# Recognizing a helical face of a RelE/ParE toxin

A helical surface offers a binder a mixed chemical problem. On this bacterial type II toxin-antitoxin system RelE/ParE family toxin, small alanines and larger nonpolar side chains lie among acidic and basic groups. An antibody Fv must cover the former without depriving the latter of water or hydrogen-bonding partners.

Target sequence: MKLVIVPPALAELQDAADHYALQGGIKLGADFVAEFERVANLLLTIPQLGSPAHGARRYFMSKFPYCVIYQVIPDEVRILAVAHQRRRPGYWRGRNTKI

Starting Fv: VH: DVQLQESGPSLVKPSQTLSLTCSVTGDSSTINWWSWIRKFPGNRLEYMGFVLSSGTTLYNPSLKSRISITRDTSKNQYYLDLNSVTTEDTATYYCANWLLPYWGQGTLVTVSA VL: DIVLTQSPATLSVTPGNSVSLSCRASQSIGKRLHWYQQKSHESPRLLIKYATTRFSGIPSRFSGSGSGTDFTLSINSVETEDFGMYFCQQFNSDYATFGGGTKLEIK

The two are predicted to dock like this:
């Protein structure tokens, strides 16, 4: 099982990490990245853990107001968004990869 | 599969500006958080500064505004400028990405008259 | 300032024996500590992140433990390629700082 982060989701991850680093220094930025990594590894182990959301699955991060939007395909967990909870639900529709 | 390489002069005179380049090649799927670290002749490591994905910098306060870290995203290059150097700035200089298991190979810079 | 004190400064060991390297922080840093190895003429490489998590590809003979102020890097059955410098790094402040290092050398 491999992890793939689509380019728009990687940009969201980078922007969120930057936000926390500016807010609370390298400590808080690093904590955000570590929490994302924890969630990503959890989803690789238990891909069905998140709940259905607009044609994909959603899992909330426990320490930050973000959720991870992802799709499970054969041998892959695909991260479609790293979304702040205030974003419109489903704004990431269209990031699903066909074949 | 990101690769890092430092480049720049190996000898700098006191009072001049030390300028180094970090060139990044390979897959850029990592978070763009880049740092400069130096190792003094006594094996002491010093974290110099950190540039965020936005280009905003976080500097070690001990470097007292002598330091500037900049980038050129079109060239995928990151730069270190250290002003008004003294012999105490002689060190091996490394660039690194936050998520990488290894740093660049390092470049020795000697500050000598 | 968060000061990291590594001890001992030098540790002599016969290959095959096990060792423990100490890193102490001047104040609590939780688990915000990484361990690096630097062999002669090489760049530092990450061994252990967040005090206890072995980085991908690092041999299982390396392990990290501790939280708060007292941290340990353990090497079970030291191999000849393990000799070199070991550094701890904290990031519980606005910037990172490093310990003074432990030199692991052949006895």
């Amino acid at each position: 099982m491999k992890l793939v982060i689509v380019p728009p989701a990687l940009a969201e991850l980078q922007d969120a990490a930057d936000h926390y680093a500016l807010q609370g220094g390298i400590k808080l930025g690093a904590d955000f990245v570590a929490e994302f990594e924890r969630v990503a590894n959890l989803l690789l182990t238990i891909p069905q853990l998140g709940s259905p959301a607009h044609g994909a699955r959603r899992y909330f991060m426990s320490k930050f107001p973000y959720c991870v939007i992802y799709q499970v395909i054969p041998d892959e967990v695909r991260i479609l968004a790293v979304a702040h909870q205030r974003r419109r639900p489903g704004y990431w529709r269209g990031r699903n990869t066909k074949i | 599969d990101v690769q890092l390489q430092e480049s720049g002069p190996s000898l700098v005179k006191p009072s001049q500006t030390l300028s180094l380049t970090c060139s990044v090649t390979g897959d850029s799927s990592t978070i763009n958080w880049w740092s400069w670290i130096r190792k003094f002749p006594g094996n002491r490591l010093e974290y110099m500064g950190f540039v965020l994905s936005s280009g905003t910098t976080l500097y070690n306060p001990s470097l007292k505004s002598r330091i500037s870290i900049t980038r050129d995203t079109s060239k995928n290059q990151y730069y270190l400028d250290l002003n008004s150097v003294t012999t105490e700035d002689t060190a091996t200089y490394y660039c690194a990405n936050w998520l990488l298991p290894y740093w660049g190979q390092g470049t020795l810079v000697t500050v000598s008259a | 300032d968060i000061v990291l004190t590594q001890s001992p400064a030098t540790l002599s060991v016969t290959p095959g024996n096990s060792v423990s390297l100490s890193c102490r922080a001047s104040q609590s840093i939780g688990k915000r500590l990484h361990w690096y190895q630097q062999k002669s003429h090489e760049s530092p490489r990450l061994l252990i992140k967040y005090a206890t998590t072995r980085f991908s590809g690092i041999p299982s003979r390396f392990s990290g433990s501790g939280s708060g102020t007292d941290f340990t890097l353990s090497i079970n059955s030291v191999e000849t390629e393990d000799f070199g410098m070991y550094f701890c790094q904290q990031f519980n402040s606005d910037y990172a700082t490093f310990g003074g290092g432990t030199k692991l050398e052949i006895k």

Every structure and binding effect described here is inferred by computation, not observed. Numbering runs sequentially along each chain rather than following an antibody scheme. Binder residues are labeled heavy or light, and all others belong to the target. Each variant is built on the working design, the best so far, and compared with it.

## The heavy and light sides of the site

Against the starting design, heavy I31W with heavy L52R likely loses on binding by a wide margin. Heavy I31 originally rests against target L13, Q14 and V33, and heavy L52 against D18, A21 and L22. The variant cannot be placed reliably, so crowding by the larger side chains is only a guess. Neither swap is kept.

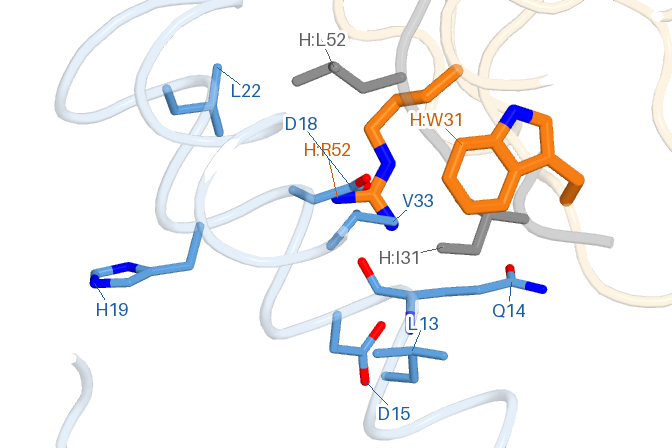
Heavy I31W and L52R, laid onto the earlier pose, appear near target L13, Q14, D18, L22 and V33, with old side chains gray, new ones orange and the target blue. Each close-up shows one of several predicted models, with close polar atoms joined by dashes; only those that persist from model to model count as bonds in the text.

With light R32H and light Y50T, the complex is predicted to hold about as before. The arginine forms a salt bridge with target D31 but sits near the like charge of K27. Histidine hydrogen-bonds to D31 and plausibly eases that repulsion, while threonine gives up the tyrosine's contacts with A30 and A34. Gain and loss may cancel, and the starting design stays.

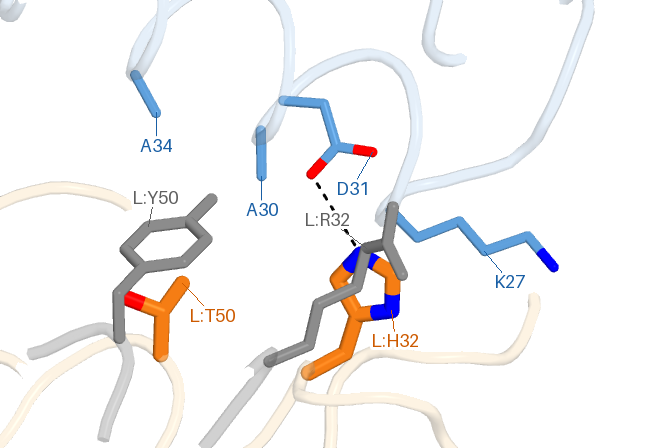
Light R32H and Y50T are shown with target K27, A30, D31 and A34.

For heavy S29D with light Y50F, the computed call is strongly unfavorable. Heavy S29 only grazes target L10, and phenylalanine lacks the hydroxyl through which light Y50 can bond to the A30 backbone. With no trustworthy pose, the cause remains open, and the pair is dropped.

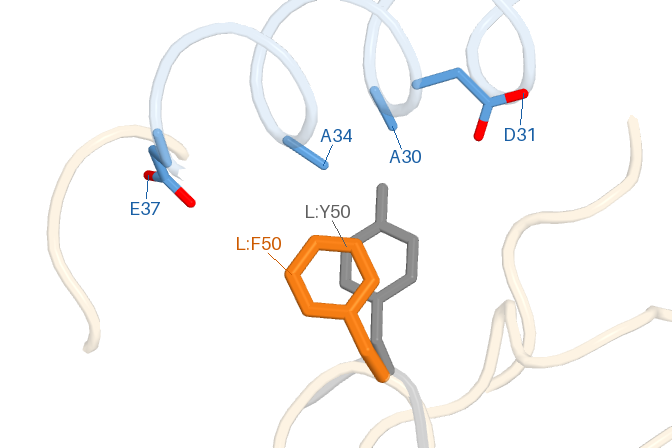
Light Y50F, laid onto the earlier pose, is shown with target A30, D31, A34 and E37.

Against the working design, light R32H with light Y50F likely wins on binding. Histidine again hydrogen-bonds to target D31, while phenylalanine covers A30 and A34. Only light position 50 differs from the earlier histidine variant, suggesting that a ring suits this alanine patch better than threonine does. It also casts suspicion on heavy S29D in the preceding variant. Both swaps enter the working design.

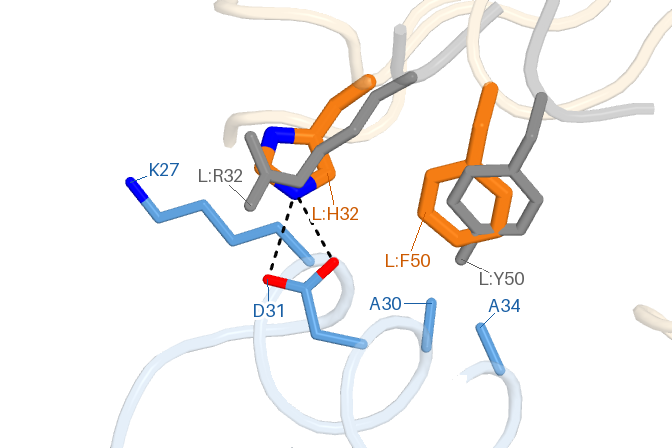
Light R32H and Y50F are shown with target K27, A30, D31 and A34.

## Around target I26 and A30

Owing to heavy F50L and heavy L58Y, the complex is predicted to strengthen. Leucine preserves the phenylalanine's contact with target I26. Tyrosine meets I26 more fully than heavy L58 does and hydrogen-bonds to the A21 backbone, although heavy L52 loses A21 and L22. Better enclosure of the nonpolar I26 may explain the gain. The pair is carried forward.

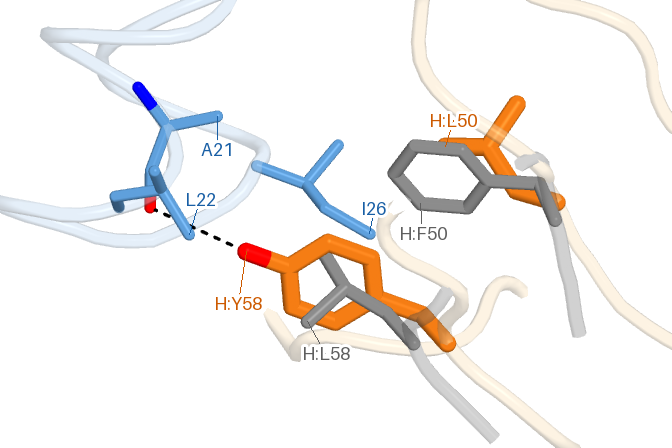
Heavy F50L and L58Y are shown with target A21, L22 and I26.

The prediction for light F91L with light D94E is unfavorable. Leucine contacts target I26 in place of the ring's contact with A30. Glutamate keeps the charge of light D94 but loses its hydrogen bond to the I26 backbone, perhaps because it is too long. The working design stands.

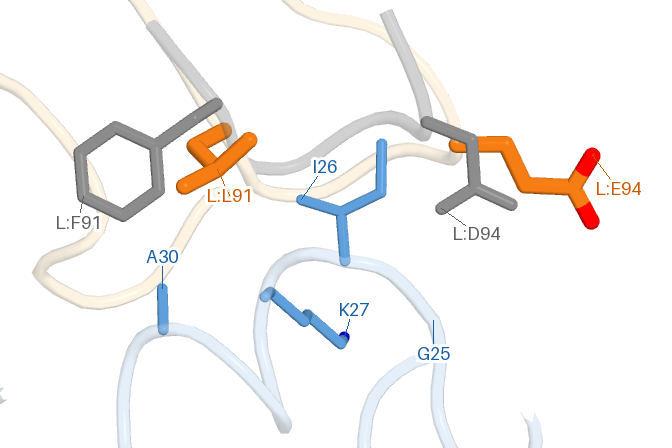
Light F91L and D94E are shown with target G25, I26, K27 and A30.

Heavy W33F with heavy L52F likely loses heavily on binding. The tryptophan spans target A17, A21 and G29 and hydrogen-bonds to D18, which heavy L52 also touches. Phenylalanine cannot donate that bond, but the variant's pose is too uncertain to confirm an explanation. Both swaps are discarded.

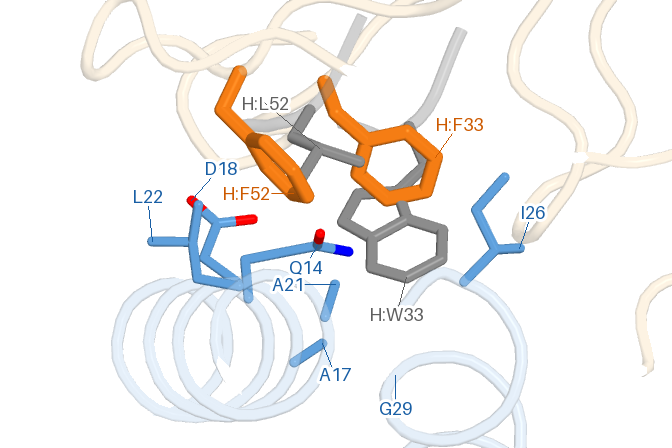
Heavy W33F and L52F are shown with target A17, D18, A21, L22 and G29.

With heavy W98Y and light F50Y, the modelled complex strengthens. Heavy Y98 keeps the tryptophan's contact with target I26 but leaves A30, which heavy L99 now touches. The restored light Y50 still covers A34 and adds hydrogen bonds to the D31 side chain and the A30 and D31 backbone. These bonds may contribute, though neither swap is tested alone. Both join the working design.

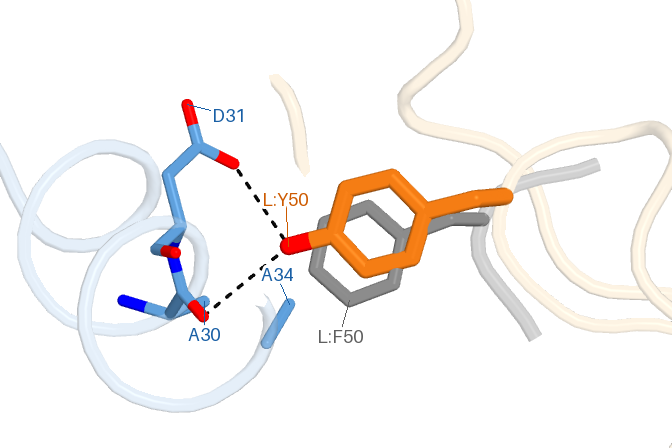
Light F50Y is shown with target A30, D31 and A34.

## The edges of the interface

For light K49N with light D94S, the computed verdict is unfavorable. Asparagine gives up the framework lysine's salt bridge to target E37. Serine loses the aspartate's bond to the I26 backbone and only brushes that residue. Either uncompensated loss could matter, and neither swap is kept.

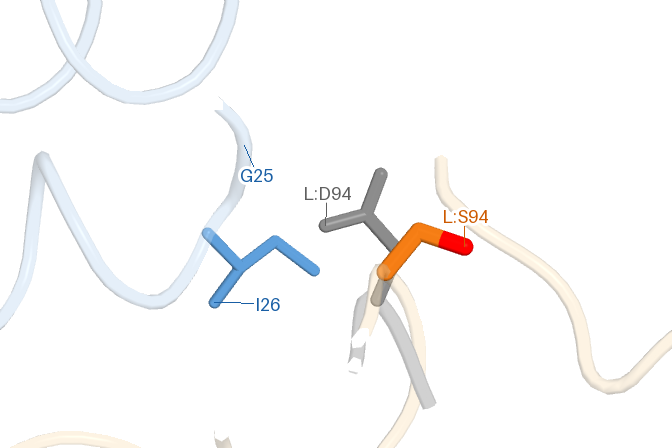
Light D94S is shown with target G25 and I26.

Against the working design, heavy S29G with light F91L likely binds far less well. Glycine, like serine, hardly reaches the target. Leucine again abandons A30, while light Y50 loses its bonds to D31 and heavy S54 loses one to D18. The light F91 ring may help seat the interface, though glycine's flexibility could also contribute. The variant is set aside.

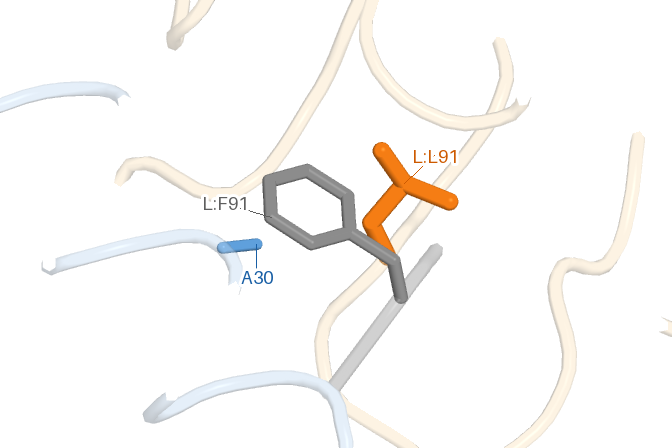
Light F91L is shown with target A30.

After heavy S29N and heavy Y58K, the complex is expected to hold much as before. Asparagine extends beyond the serine's reach to touch target I5 and bond to the L3 backbone. Lysine maintains the tyrosine's contact with I26, presumably through its hydrocarbon stem, but heavy W33 loses I26. The added contacts bring no net benefit, so the working design stays.

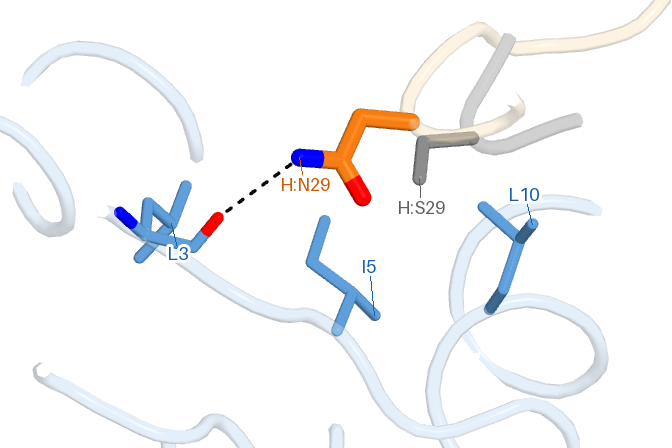
Heavy S29N is shown with target L3, I5 and L10.

The computed call on heavy T56N with light N92Y is neutral. Asparagine meets target L22 more fully than threonine does, while tyrosine replaces a hydrogen bond to K27 with close contact. Heavy S54 also loses a bond to D18. These exchanges appear to balance, and neither swap is adopted.

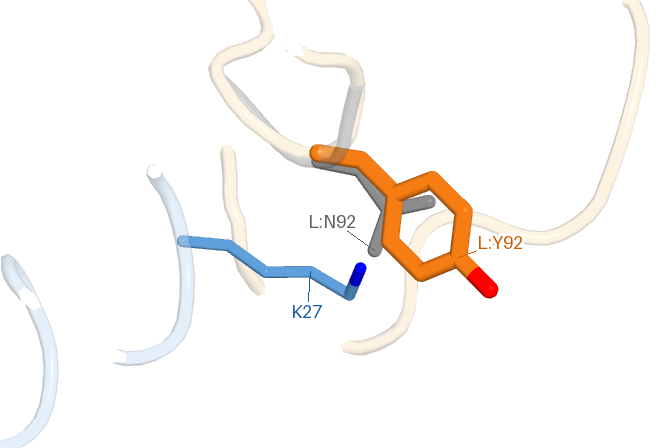
Light N92Y is shown with target K27.

## The heavy-chain loops and their light-chain neighbors

Heavy I31T with heavy L50N likely loses on binding. Threonine leaves target L13 and keeps only a faint hold on Q14 and V33, while asparagine scarcely reaches I26. Both swaps put polar groups where hydrocarbon meets hydrocarbon, a plausible reason for the decline. The pair is dropped.

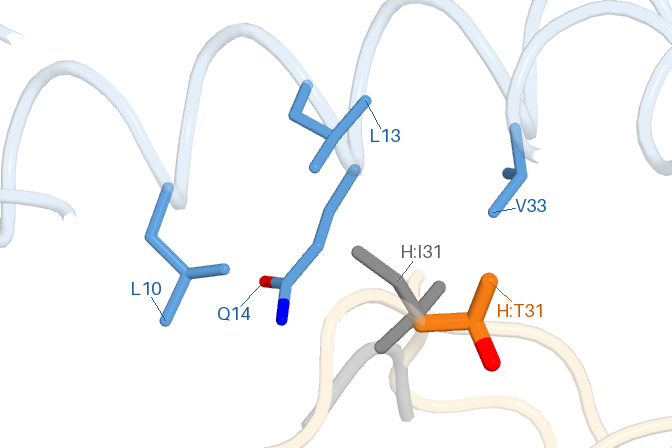
Heavy I31T is shown with target L10, L13, Q14 and V33.

Owing to heavy W33I and light N92E, the complex is predicted to weaken sharply. Isoleucine loses the tryptophan's coverage of target A17, A21, I26 and G29 and its bond to D18. Light D94 also lets go of I26. Glutamate turns the hydrogen bond with K27 into a salt bridge, apparently too little compensation. Neither swap is retained.

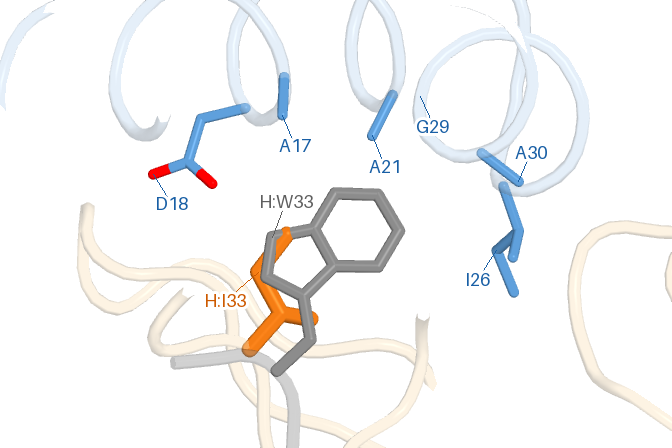
Heavy W33I is shown with target A17, D18, A21, I26, G29 and A30.

For heavy L52W with heavy T56V, the prediction is strongly unfavorable. The leucine lies against target D18, and the threonine skims L22. No dependable pose emerges, but every larger residue tried at heavy 52 has shared this fate, suggesting limited room. The working design is unchanged.

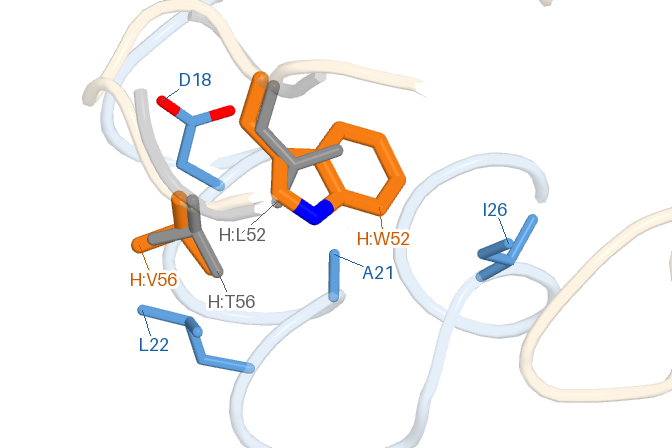
Heavy L52W and T56V are shown with target D18, A21, L22 and I26.

Against the working design, heavy T30I with heavy T56A likely ties on binding. Before and after, heavy 30 only grazes target L10 and Q14, and heavy 56 only grazes L22. These side chains seem too peripheral to matter much, and the threonines stay.

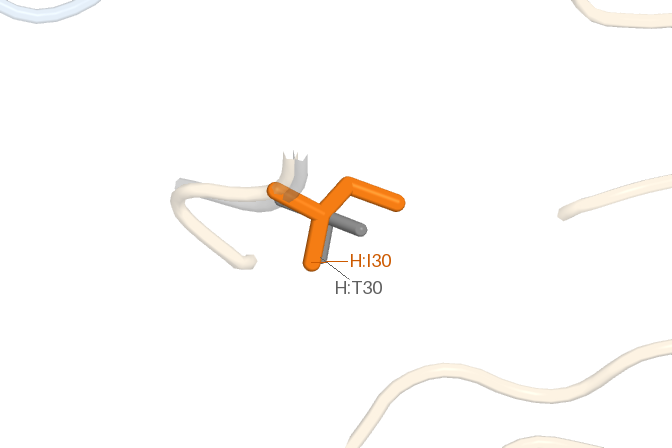
Heavy T30I is shown, with no target residue close enough to draw.

With heavy Y98D and light N92S, the modelled complex weakens. Aspartate loses most of the ring's contact with target I26 and brings a charge toward nonpolar surface. Serine fails to keep the asparagine's hydrogen bond to K27. Either change may be responsible, and both are discarded.

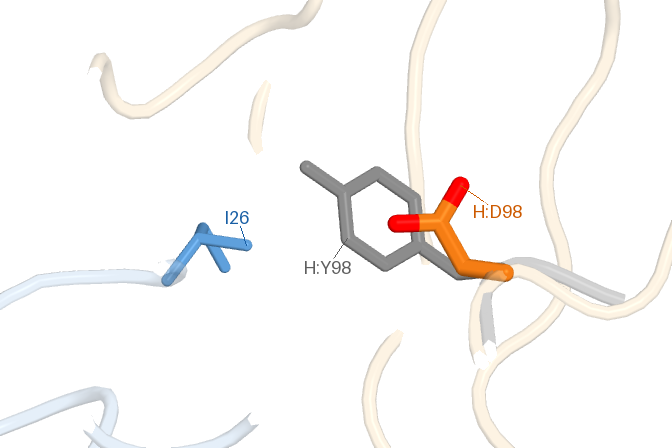
Heavy Y98D is shown with target I26.

The computed call on heavy I31L with heavy W33M is strongly unfavorable. Leucine keeps target Q14 but loses L13 and V33. Methionine touches A17 and D18 without the tryptophan's hydrogen bond or wider coverage. The pose shifts, and heavy N32 exchanges its side-chain bond to Q14 for one to D15. Shape, beyond hydrophobicity alone, seems to matter, and this pair too is dropped.

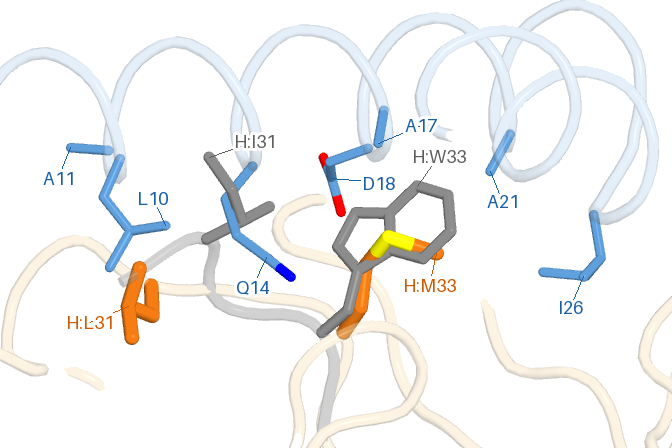
Heavy I31L and W33M, with the old binder laid onto the new pose, are shown with target L10, Q14, A17, D18, A21 and I26.

## The interface as a whole

The best design carries heavy F50L, L58Y and W98Y together with light R32H, while light position 50 has returned to tyrosine. It is predicted to bind far better than the start, with a confidently modelled interface.

Final Fv: VH: DVQLQESGPSLVKPSQTLSLTCSVTGDSSTINWWSWIRKFPGNRLEYMGLVLSSGTTYYNPSLKSRISITRDTSKNQYYLDLNSVTTEDTATYYCANYLLPYWGQGTLVTVSA VL: DIVLTQSPATLSVTPGNSVSLSCRASQSIGKHLHWYQQKSHESPRLLIKYATTRFSGIPSRFSGSGSGTDFTLSINSVETEDFGMYFCQQFNSDYATFGGGTKLEIK

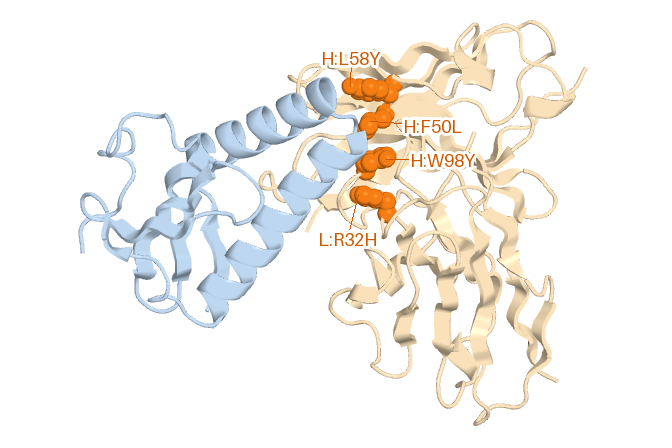
The final complex shows the target in pale blue and the binder in pale orange, with side chains that differ from the start as orange spheres.

The predictions favor tryptophan at heavy 33, whose broad ring covers small target residues while bonding to D18, and isoleucine at heavy 31 against L13 and V33. Heavy N32, S53 and S54 supply polar partners for Q14 and D18. Target I26 favors nonpolar enclosure, provided by heavy L50, Y58 and Y98, with light D94 bonding to its backbone.

On the light side, the predictions favor rings over the alanines, with light F91 at A30 and light Y50 at A34. Light H32 and Y50 hydrogen-bond to D31, and light K49 pairs with E37. Heavy 30, heavy 56 and light 92 appear more tolerant.

Because the swaps come in pairs, individual blame remains uncertain. Still, the predictions argue against enlarging heavy L52, replacing heavy W33 or I31, removing the light F91 ring, changing the reach of light D94, or putting short polar side chains against the hydrocarbon of target I26.